# A nanobody against the hydrolase TatD

The starting design is a 116-residue nanobody (VHH), modelled against the hydrolase TatD from Parcubacteria group bacterium CG23_combo_of_CG06-09_8_20_14_all_35_6. Its framework and complementarity-determining regions (CDRs) lie across the first stretch of the target sequence and the helix that follows. Every structure and outcome here is computed, and none comes from a binding measurement.

Target sequence: MRGVIHCFTGNIEQAREYLDLGLYLGFNGIIFKNIQGINWQEIILKAPLDRILIETDSPYLTPPMAGVARNEPIFVKYVAQEIAKIKKLSYEEVTVQTTKNAQVLFNI

Starting nanobody: EVQLVESGGGQVETGGSLRLSCQASGSLSDLDLMAWFRQRPGKEREFVATIFIGNSFTTYGSSVKGRFTISRDNAKSTVYLQMNSLKPEDTAVYYCYAKRGLSKSWGQGTQVTVSS

Predicted structure:
């Protein structure tokens, strides 16, 4: 069972249900926005690292997604750093696993 | 256990429309969510759309967003998938899914074939 919620923007209950369906959650810079009813720290902690993708706003304007967008390296770096901070993992652990997730999901 | 029966599949030309139906054996209000998945030839089953029953919140797979709409009719205990602007890539067996607590149910599927 494969699928991804691109640019996930929802609450913790929605995140739980998507993960239970076997879906990956894609995060981009929206995680830096303060949105009423959304606790990004709680959501990112709940989401297993092996179900997380790091995304850009315009995936068609970049090379194939391998977990890191080539045309926006600084933006993707900041998202990965924030996820690493929240999960108390190293930046490298996050980037390695999210790259593997993209390779598994997209057969690349 | 919830029983699910899909209908409305068939053959349609590129650019056409179909509406799939999934009738549940009980009240929709007893369910957490309903969803549509599809299996394209030679591919694994993939997510199409979901509707959370409690608040009617909907989400779509990226390949169908803007073209497909999930909706429900509580009186008929039925969830629909309105498929517009169909493409040959939408050719698949479409499966209905329902979740109630820990119980997960699948329909038998309905074939959709989109010809060029």
């Amino acid at each position: 069972m494969r699928g991804v919620i691109h640019c996930f923007t929802g609450n913790i209950e929605q995140a739980r249900e998507y993960l239970d369906l076997g879906l990956y959650l894609g995060f981009n810079g929206i995680i830096f926005k303060n949105i009423q009813g959304i606790n990004w720290q709680e959501i990112i902690l709940k989401a297993p690292l092996d179900r997380i993708l790091i995304e850009t706003d315009s995936p068609y304007l970049t090379p194939p997604m391998a977990g890191v967008a080539r045309n926006e390296p600084i933006f993707v770096k900041y998202v990965a750093q924030e996820i690493a901070k929240i999960k108390k993992l190293s930046y490298e652990e996050v980037t390695v696993q999210t790259t593997k997730n993209a390779q598994v999901l997209f057969n690349i | 256990e919830v029983q699910l029966v899909e209908s409305g599949g068939g053959q349609v030309e590129t650019g056409g429309s179909l509406r799939l139906s999934c009738q549940a054996s009980g009240s929709l209000s007893d369910l957490d969510l309903m969803a549509w998945f599809r299996q394209r030839p030679g591919k694994e089953r993939e997510f199409v759309a979901t509707i959370f029953i409690g608040n009617s919140f909907t989400t779509y797979g990226s390949s169908v967003k803007g073209r497909f709409t999930i909706s429900r009719d509580n009186a008929k205990s039925t969830v629909y998938l309105q498929m517009n602007s169909l493409k040959p890539e939408d050719t698949a067996v479409y499966y209905c899914y329902a979740k109630r607590g820990l119980s997960k149910s699948w329909g038998q599927g309905t074939q959709v074939t989109v010809s060029s």

Residues are numbered sequentially along each chain, without an antibody numbering scheme.

The framework holds the target's N-terminal loop. Binder Glu44 forms a salt bridge with target Arg2, while binder Arg45 and Phe47 make backbone hydrogen bonds to that same residue. Binder Phe37 and Trp106 cover target Met1.

The CDRs mostly face the helix. Binder Thr50, Phe52 and Thr59 surround target Tyr18, and binder Tyr97 rests on target Leu21. Binder Lys99 pairs with the acidic target residues Glu17 and Asp20, and binder Lys104 also reaches the latter. Each candidate is built from the working design, meaning the best so far, and compared with it.

## The CDRs along the target helix

Candidate 1 combines p.Thr50Ser, p.Phe52Val and p.Tyr97Phe, and comes out behind in the prediction. In the working design, binder Thr50 touches target Tyr18, binder Phe52 spans target Gln14, Glu17 and Tyr18, and binder Tyr97 meets target Leu21. All three mutations trim a side chain, which may loosen the packing. The candidate has no reliable placement on the target, however, and the blame cannot be divided.

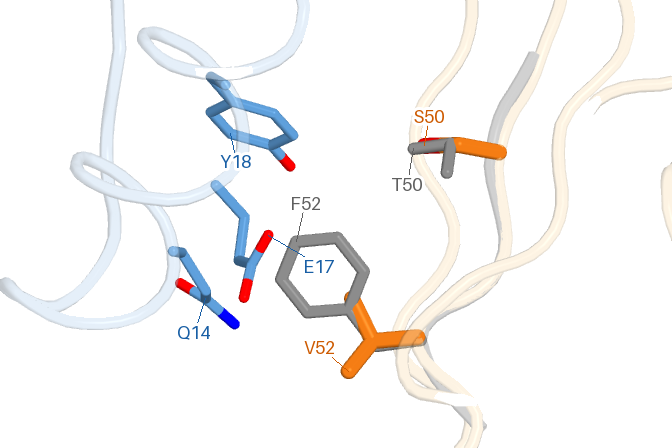
Mutations p.Phe52Val and p.Thr50Ser are overlaid on the earlier pose, with old side chains gray, new ones orange, and target Gln14, Glu17 and Tyr18 blue. Throughout, dashed lines are the polar contacts of just the one model drawn; the text goes by what most predictions agree on, which may be fewer bonds.

Candidate 2, p.Leu33Tyr, is predicted to diminish binding. Binder Leu33 in CDR1 lies against target Glu17. Tyrosine offers a larger surface and a hydroxyl that could bond to a carboxylate, but the modelled complex is too uncertain to show either being used.

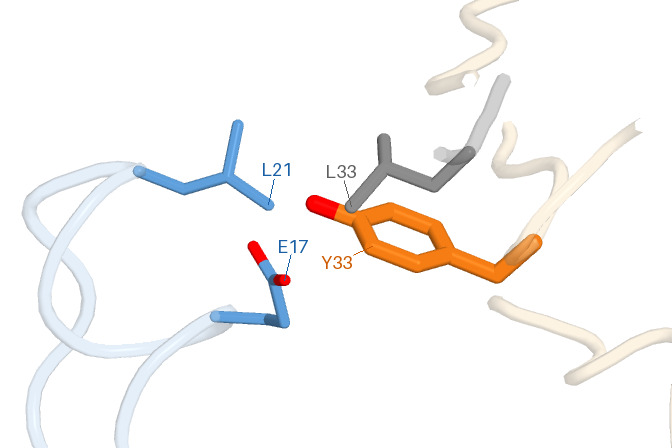
Mutation p.Leu33Tyr is shown beside target Glu17 and Leu21.

With p.Phe52Tyr, candidate 3 is less likely to bind, by the model. The original CDR2 ring lies across target Gln14, Glu17 and Tyr18, and the mutation only adds a hydroxyl at its tip. That group may be awkward to fit or costly to bury, though no dependable new contacts confirm this.

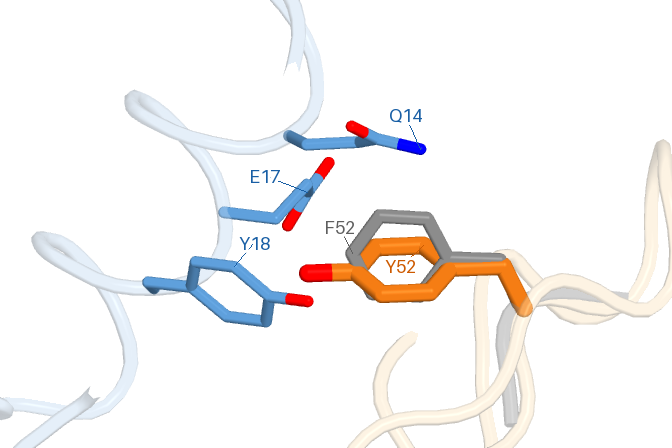
Mutation p.Phe52Tyr is laid onto the earlier pose, near target Gln14, Glu17 and Tyr18.

Candidate 4 carries p.Phe52Met, and the modelled interface deteriorates. Methionine keeps the position hydrophobic but exchanges a rigid ring for a flexible chain. Its placement is unresolved, yet the result suggests that hydrophobicity alone does not satisfy the patch around target Tyr18.

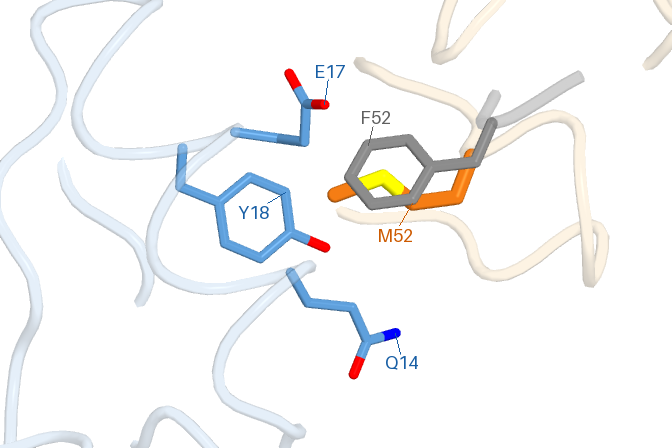
Mutation p.Phe52Met appears with target Gln14, Glu17 and Tyr18.

In candidate 5, p.Phe52Leu is predicted to destabilize the complex. Leucine is branched and shorter than phenylalanine, so it probably covers less of the helical turn from target Gln14 to Tyr18. This is an inference from the old contacts, since the new ones cannot be trusted.

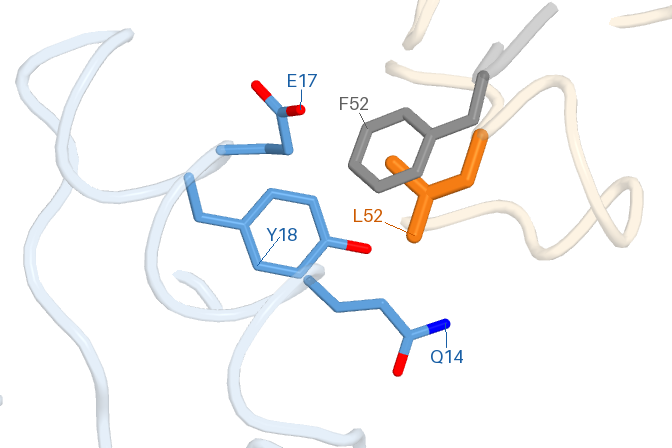
Target Gln14, Glu17 and Tyr18 are drawn around p.Phe52Leu.

Candidate 6 introduces p.Tyr97Lys in CDR3 and falls behind in the prediction. Binder Tyr97 gives target Leu21 a broad aromatic surface to lean on. The model finds no convincing arrangement with lysine, plausibly because it removes the ring and brings a charge to a nonpolar contact.

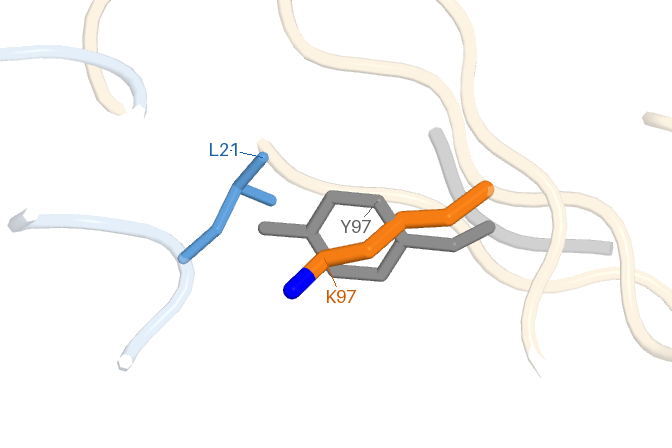
Mutation p.Tyr97Lys is shown next to target Leu21.

Together, p.Phe52Ser, p.Thr59Met and p.Lys104His make candidate 7 less likely to bind, by the model. Serine removes the ring on the helix, and methionine lacks the hydroxyl of binder Thr59, which hydrogen-bonds to target Tyr18. Histidine, mostly neutral, is a poorer salt-bridge partner for target Asp20. Any of these could matter, and no firm pose distinguishes them.

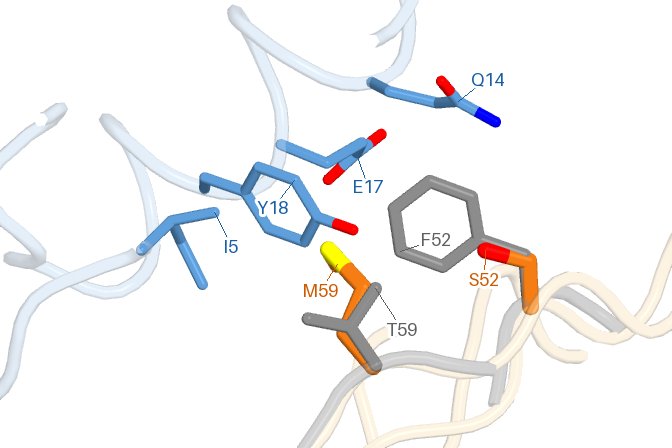
Mutations p.Thr59Met and p.Phe52Ser are superimposed on the earlier pose, with target Ile5, Gln14, Glu17 and Tyr18.

The mutation in candidate 8, p.Phe52Asn, is predicted to diminish binding. A small amide could in principle hydrogen-bond to target Gln14 or Glu17, but no credible geometry emerges. Losing the broad ring is the likely cost. The starting sequence remains the working design.

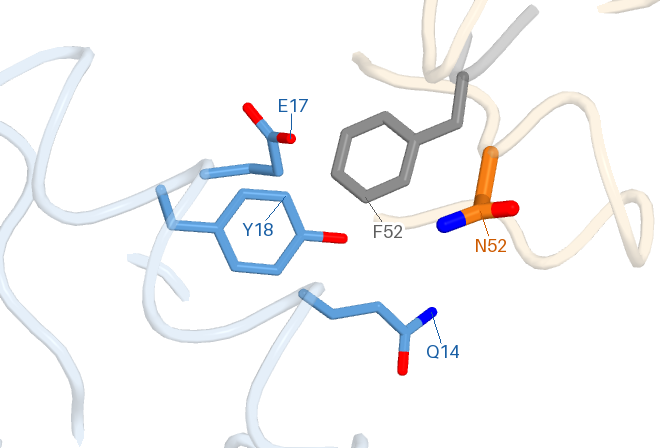
Mutation p.Phe52Asn is drawn with target Gln14, Glu17 and Tyr18.

## Around target Tyr18 and its neighbours

Candidate 9 joins p.Leu33Tyr, p.Phe52Trp and p.Thr59Trp, and the modelled interface improves. Binder Tyr33 keeps the contact with target Glu17, adds a hydrogen bond to it and reaches target Leu21. Binder Trp52 covers the same helix residues as phenylalanine and hydrogen-bonds to target Tyr18. Binder Trp59 gives up threonine's bond to that tyrosine, but stays against target Ile5 and Tyr18 while extending to Thr9, Gly10 and Gln14.

Elsewhere, binder Glu46 and Ser62 gain contacts with target Arg2 and His6, respectively, and binder Asp32 no longer sits near the like charge of target Glu17. Binder Phe57 loses its packing against target Gln14, and binder Lys99 its bridge to target Asp20. The large rings appear to tie the target's loop and helix into one surface. No single mutation can take the credit, and since p.Leu33Tyr loses alone, any benefit from it seems to depend on its partners. All three enter the working design.

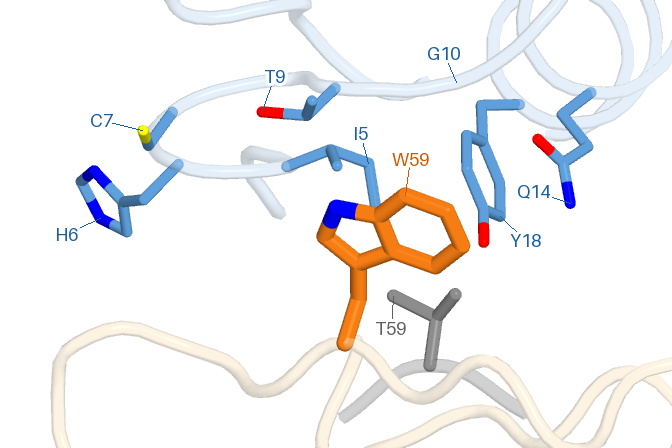
Mutation p.Thr59Trp is shown among target Ile5, His6, Cys7, Thr9, Gly10, Gln14 and Tyr18.

Candidate 10, with p.Tyr33Gly, p.Asn55Asp and p.Tyr97Phe, comes out far behind in the prediction. Glycine deletes the side chain spanning target Glu17 and Leu21 and may loosen CDR1. The other mutations add a charge near target Gln14 and remove a hydroxyl from the ring on target Leu21. The nanobody cannot be placed with confidence, and the effects remain entangled.

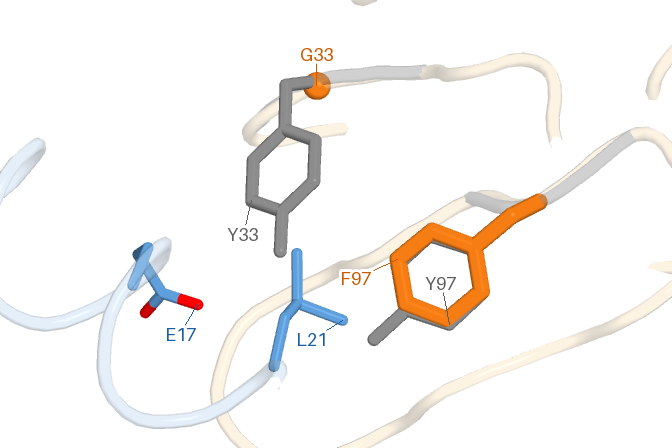
Mutations p.Tyr97Phe and p.Tyr33Gly are overlaid on the earlier pose, beside target Glu17 and Leu21.

Candidate 11 isolates p.Asn55Asp, which is predicted to diminish binding sharply. Binder Asn55 in CDR2 only grazes target Gln14, and aspartate has almost the same shape, though it carries a negative charge. With no reliable new pose, the contacts do not explain so large a loss.

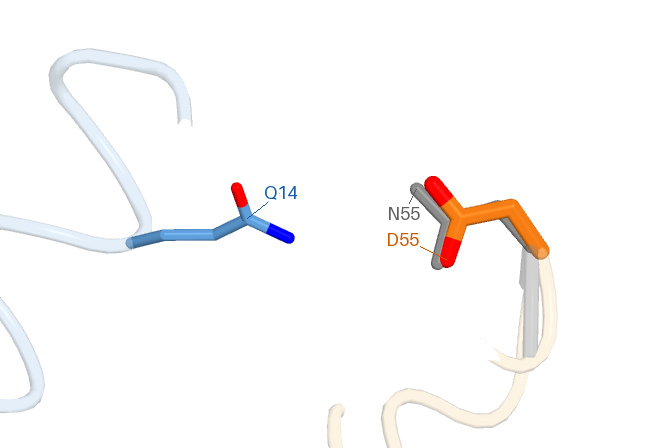
Mutation p.Asn55Asp is laid onto the earlier pose, near target Gln14.

With p.Thr50Met in candidate 12, the modelled interface deteriorates badly. Binder Thr50 sits against target Tyr18, which both new tryptophans also touch. A longer side chain may crowd this spot, although where the methionine would settle is uncertain.

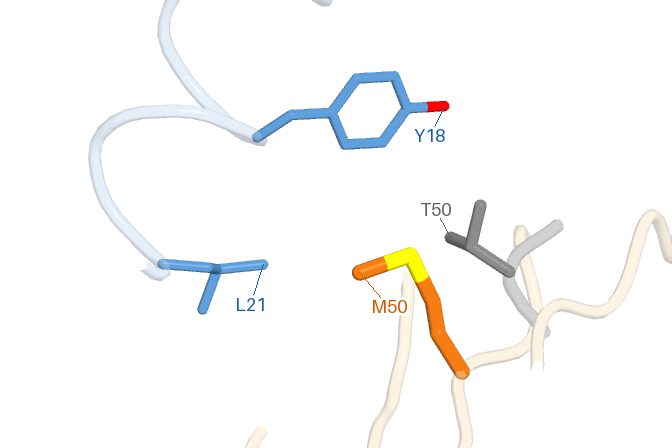
Mutation p.Thr50Met appears with target Tyr18 and Leu21.

Candidate 13, p.Tyr97Arg, is much less likely to bind, by the model. The aromatic contact with target Leu21 has no dependable replacement. Arginine has a flat end group but is charged like lysine, and the two results suggest that this leucine prefers an uncharged partner.

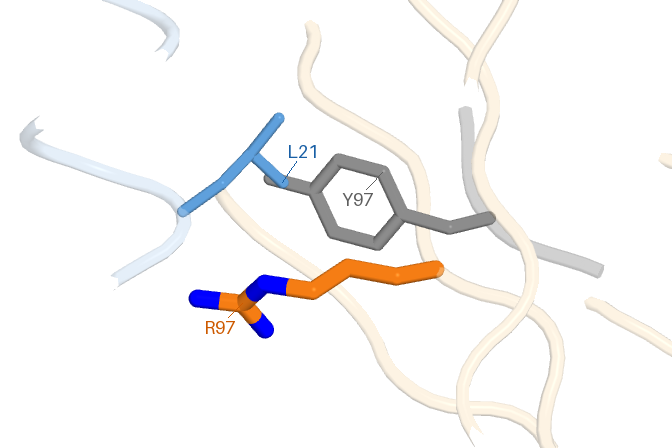
Target Leu21 is drawn beside p.Tyr97Arg.

In candidate 14, p.Trp52Met, p.Gly54Glu and p.Phe57Ala are predicted to destabilize the complex severely. Binder Trp52 provides helix packing and a hydrogen bond to target Tyr18, whereas binder Gly54 has no steady contact and binder Phe57 only brushes target Gln14. Losing the indole is a plausible cause, but the candidate's pose is unresolved and the other mutations may contribute. Candidate 9 remains the working design.

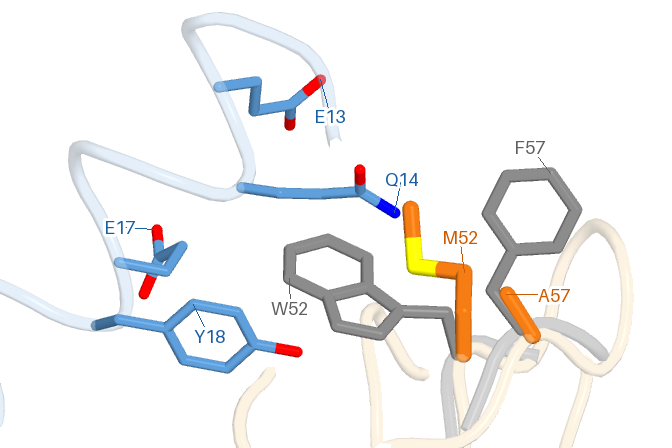
Mutations p.Trp52Met and p.Phe57Ala are superimposed on the earlier pose, with target Glu13, Gln14, Glu17 and Tyr18.

## CDR1 and CDR2 near target Gln14 and Glu17

Candidate 15 carries p.Asp32Leu, which is predicted to boost binding. Binder Asp32 has no steady contact in the working design, while leucine settles against target Glu17. Binder Thr50 also gains a hydrogen bond to target Tyr18, and binder Lys104 a salt bridge with target Asp20. Leucine probably helps by removing a negative charge near an acidic surface and packing on the carbon portion of the glutamate. The mutation is carried forward.

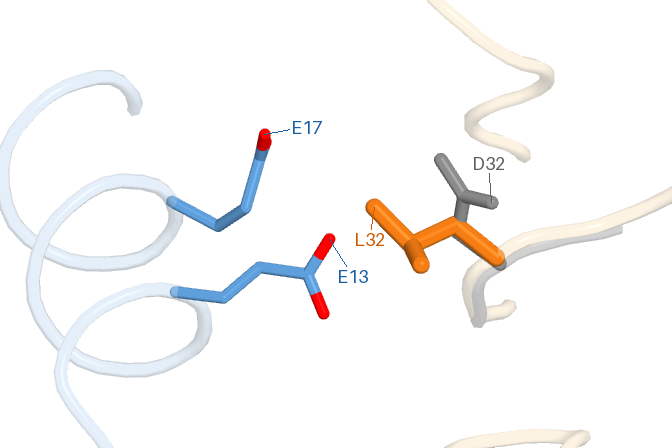
Mutation p.Asp32Leu is shown with target Glu13 and Glu17.

Pairing p.Trp59Thr with p.Lys99Met puts candidate 16 far behind in the prediction. Threonine is too small to match the tryptophan's reach over target Ile5, Thr9, Gly10, Gln14 and Tyr18, and methionine cannot keep the salt bridge to target Glu17. No trustworthy complex results, and either loss or both could be responsible.

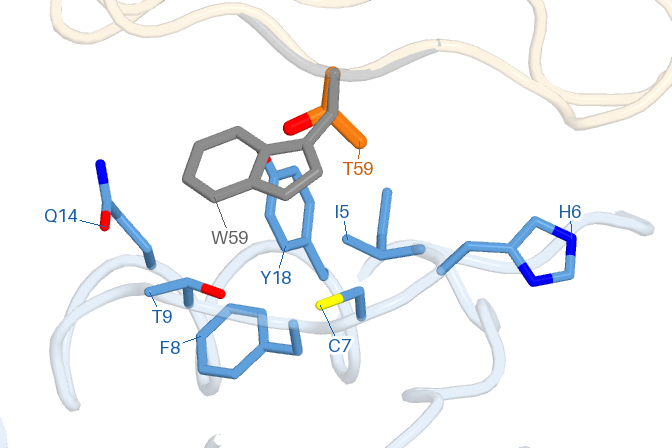
Mutation p.Trp59Thr is overlaid on the earlier pose, among target Ile5, His6, Cys7, Phe8, Thr9, Gln14 and Tyr18.

Candidate 17, with p.Phe57Ala alone, is more likely to bind, by the model. Binder Phe57 only skims target Thr9 and Gln14. Alanine keeps a faint contact with the latter, and binder Trp59 loses its packing on target Thr9. The contacts do not account for the gain, though the ring appears dispensable and is unlikely to explain candidate 14 by itself. Ala57 joins the working design.

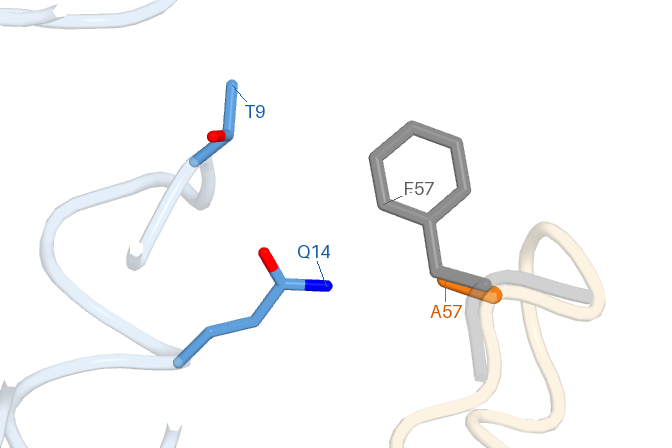
Mutation p.Phe57Ala appears near target Thr9 and Gln14.

Candidate 18 combines p.Leu32Ile, p.Tyr33Asn and p.Trp52Tyr, and the modelled interface deteriorates greatly. All three original side chains touch target Glu17. Binder Leu32 and Trp52 also reach target Glu13 at this stage, and binder Tyr33 meets target Leu21. Reshaping one and shrinking two may undo this shared cover of the helix, but the new geometry is too uncertain to tell.

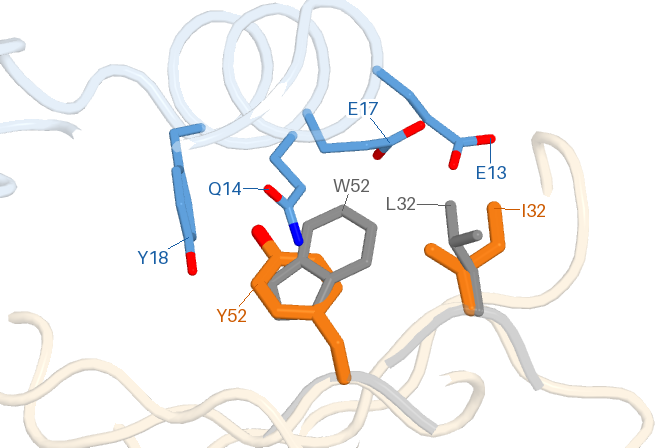
Mutations p.Trp52Tyr and p.Leu32Ile are laid onto the earlier pose, with target Glu13, Gln14, Glu17 and Tyr18.

Candidate 19 brings p.Asn55Asp together with p.Thr58Ser and comes out ahead in the prediction. Binder Asp55 turns a glancing contact with target Gln14 into a hydrogen bond, a natural pairing of carboxylate and amide. Binder position 58 has no steady contact before or after. Binder Tyr33 shifts from target Glu17 to Tyr18, while binder Phe47 and Trp59 gain target Val4 and Phe8, respectively. Binder Arg45 loses its packing on target Met1, and binder Trp52 its hydrogen bond to target Tyr18.

The same aspartate fares very poorly in candidate 11, so its effect seems to depend on context. Binder Ser58, Leu32 or Ala57 could make the difference. Both new mutations are kept.

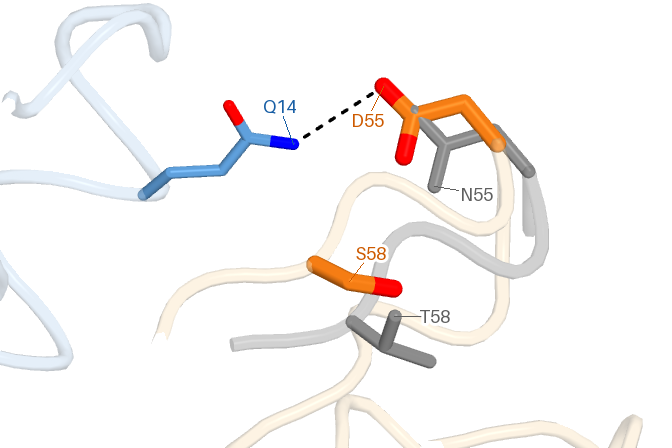
Mutations p.Asn55Asp and p.Thr58Ser are shown with target Gln14.

## The whole interface

Candidate 19 is the best design overall. It comes out far ahead of the start in the prediction, with a confidently modelled interface. It carries p.Asp32Leu, p.Leu33Tyr, p.Phe52Trp, p.Asn55Asp, p.Phe57Ala, p.Thr58Ser and p.Thr59Trp.

Final nanobody: EVQLVESGGGQVETGGSLRLSCQASGSLSDLLYMAWFRQRPGKEREFVATIWIGDSASWYGSSVKGRFTISRDNAKSTVYLQMNSLKPEDTAVYYCYAKRGLSKSWGQGTQVTVSS

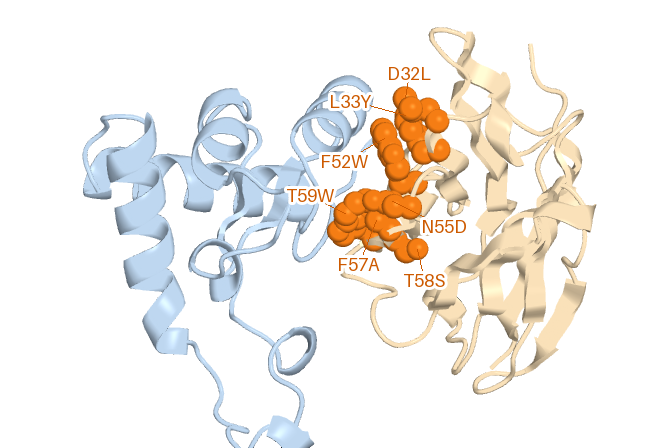
The final complex shows the target in pale blue and the binder in pale orange, with side chains that differ from the start as orange spheres.

The predictions favor broad aromatic cover around target Tyr18, supplied as a set. Binder Trp52 lies along the helix, binder Trp59 bridges the helix and the preceding loop, and binder Tyr33 extends to target Leu21. Beside them, the favored binder residues are a compact Thr50 that hydrogen-bonds to target Tyr18 and an uncharged ring, Tyr97, on target Leu21. Target Glu17 is met by the binder's nonpolar Leu32 and positive Lys99. The framework contacts with target Met1 and Arg2 largely persist, though no mutation tests them.

At the binder's rim, the predictions favor a small alanine at 57, and Asp55 only in the company of Leu32, Ala57 and Ser58. They argue against smaller side chains or tyrosine at 52, a long methionine at 50, positive charge at 97 and aspartate at 32. Shrinking Tyr33 or Trp59 and neutralizing Lys99 also look unfavorable, although that evidence comes only from combined mutations.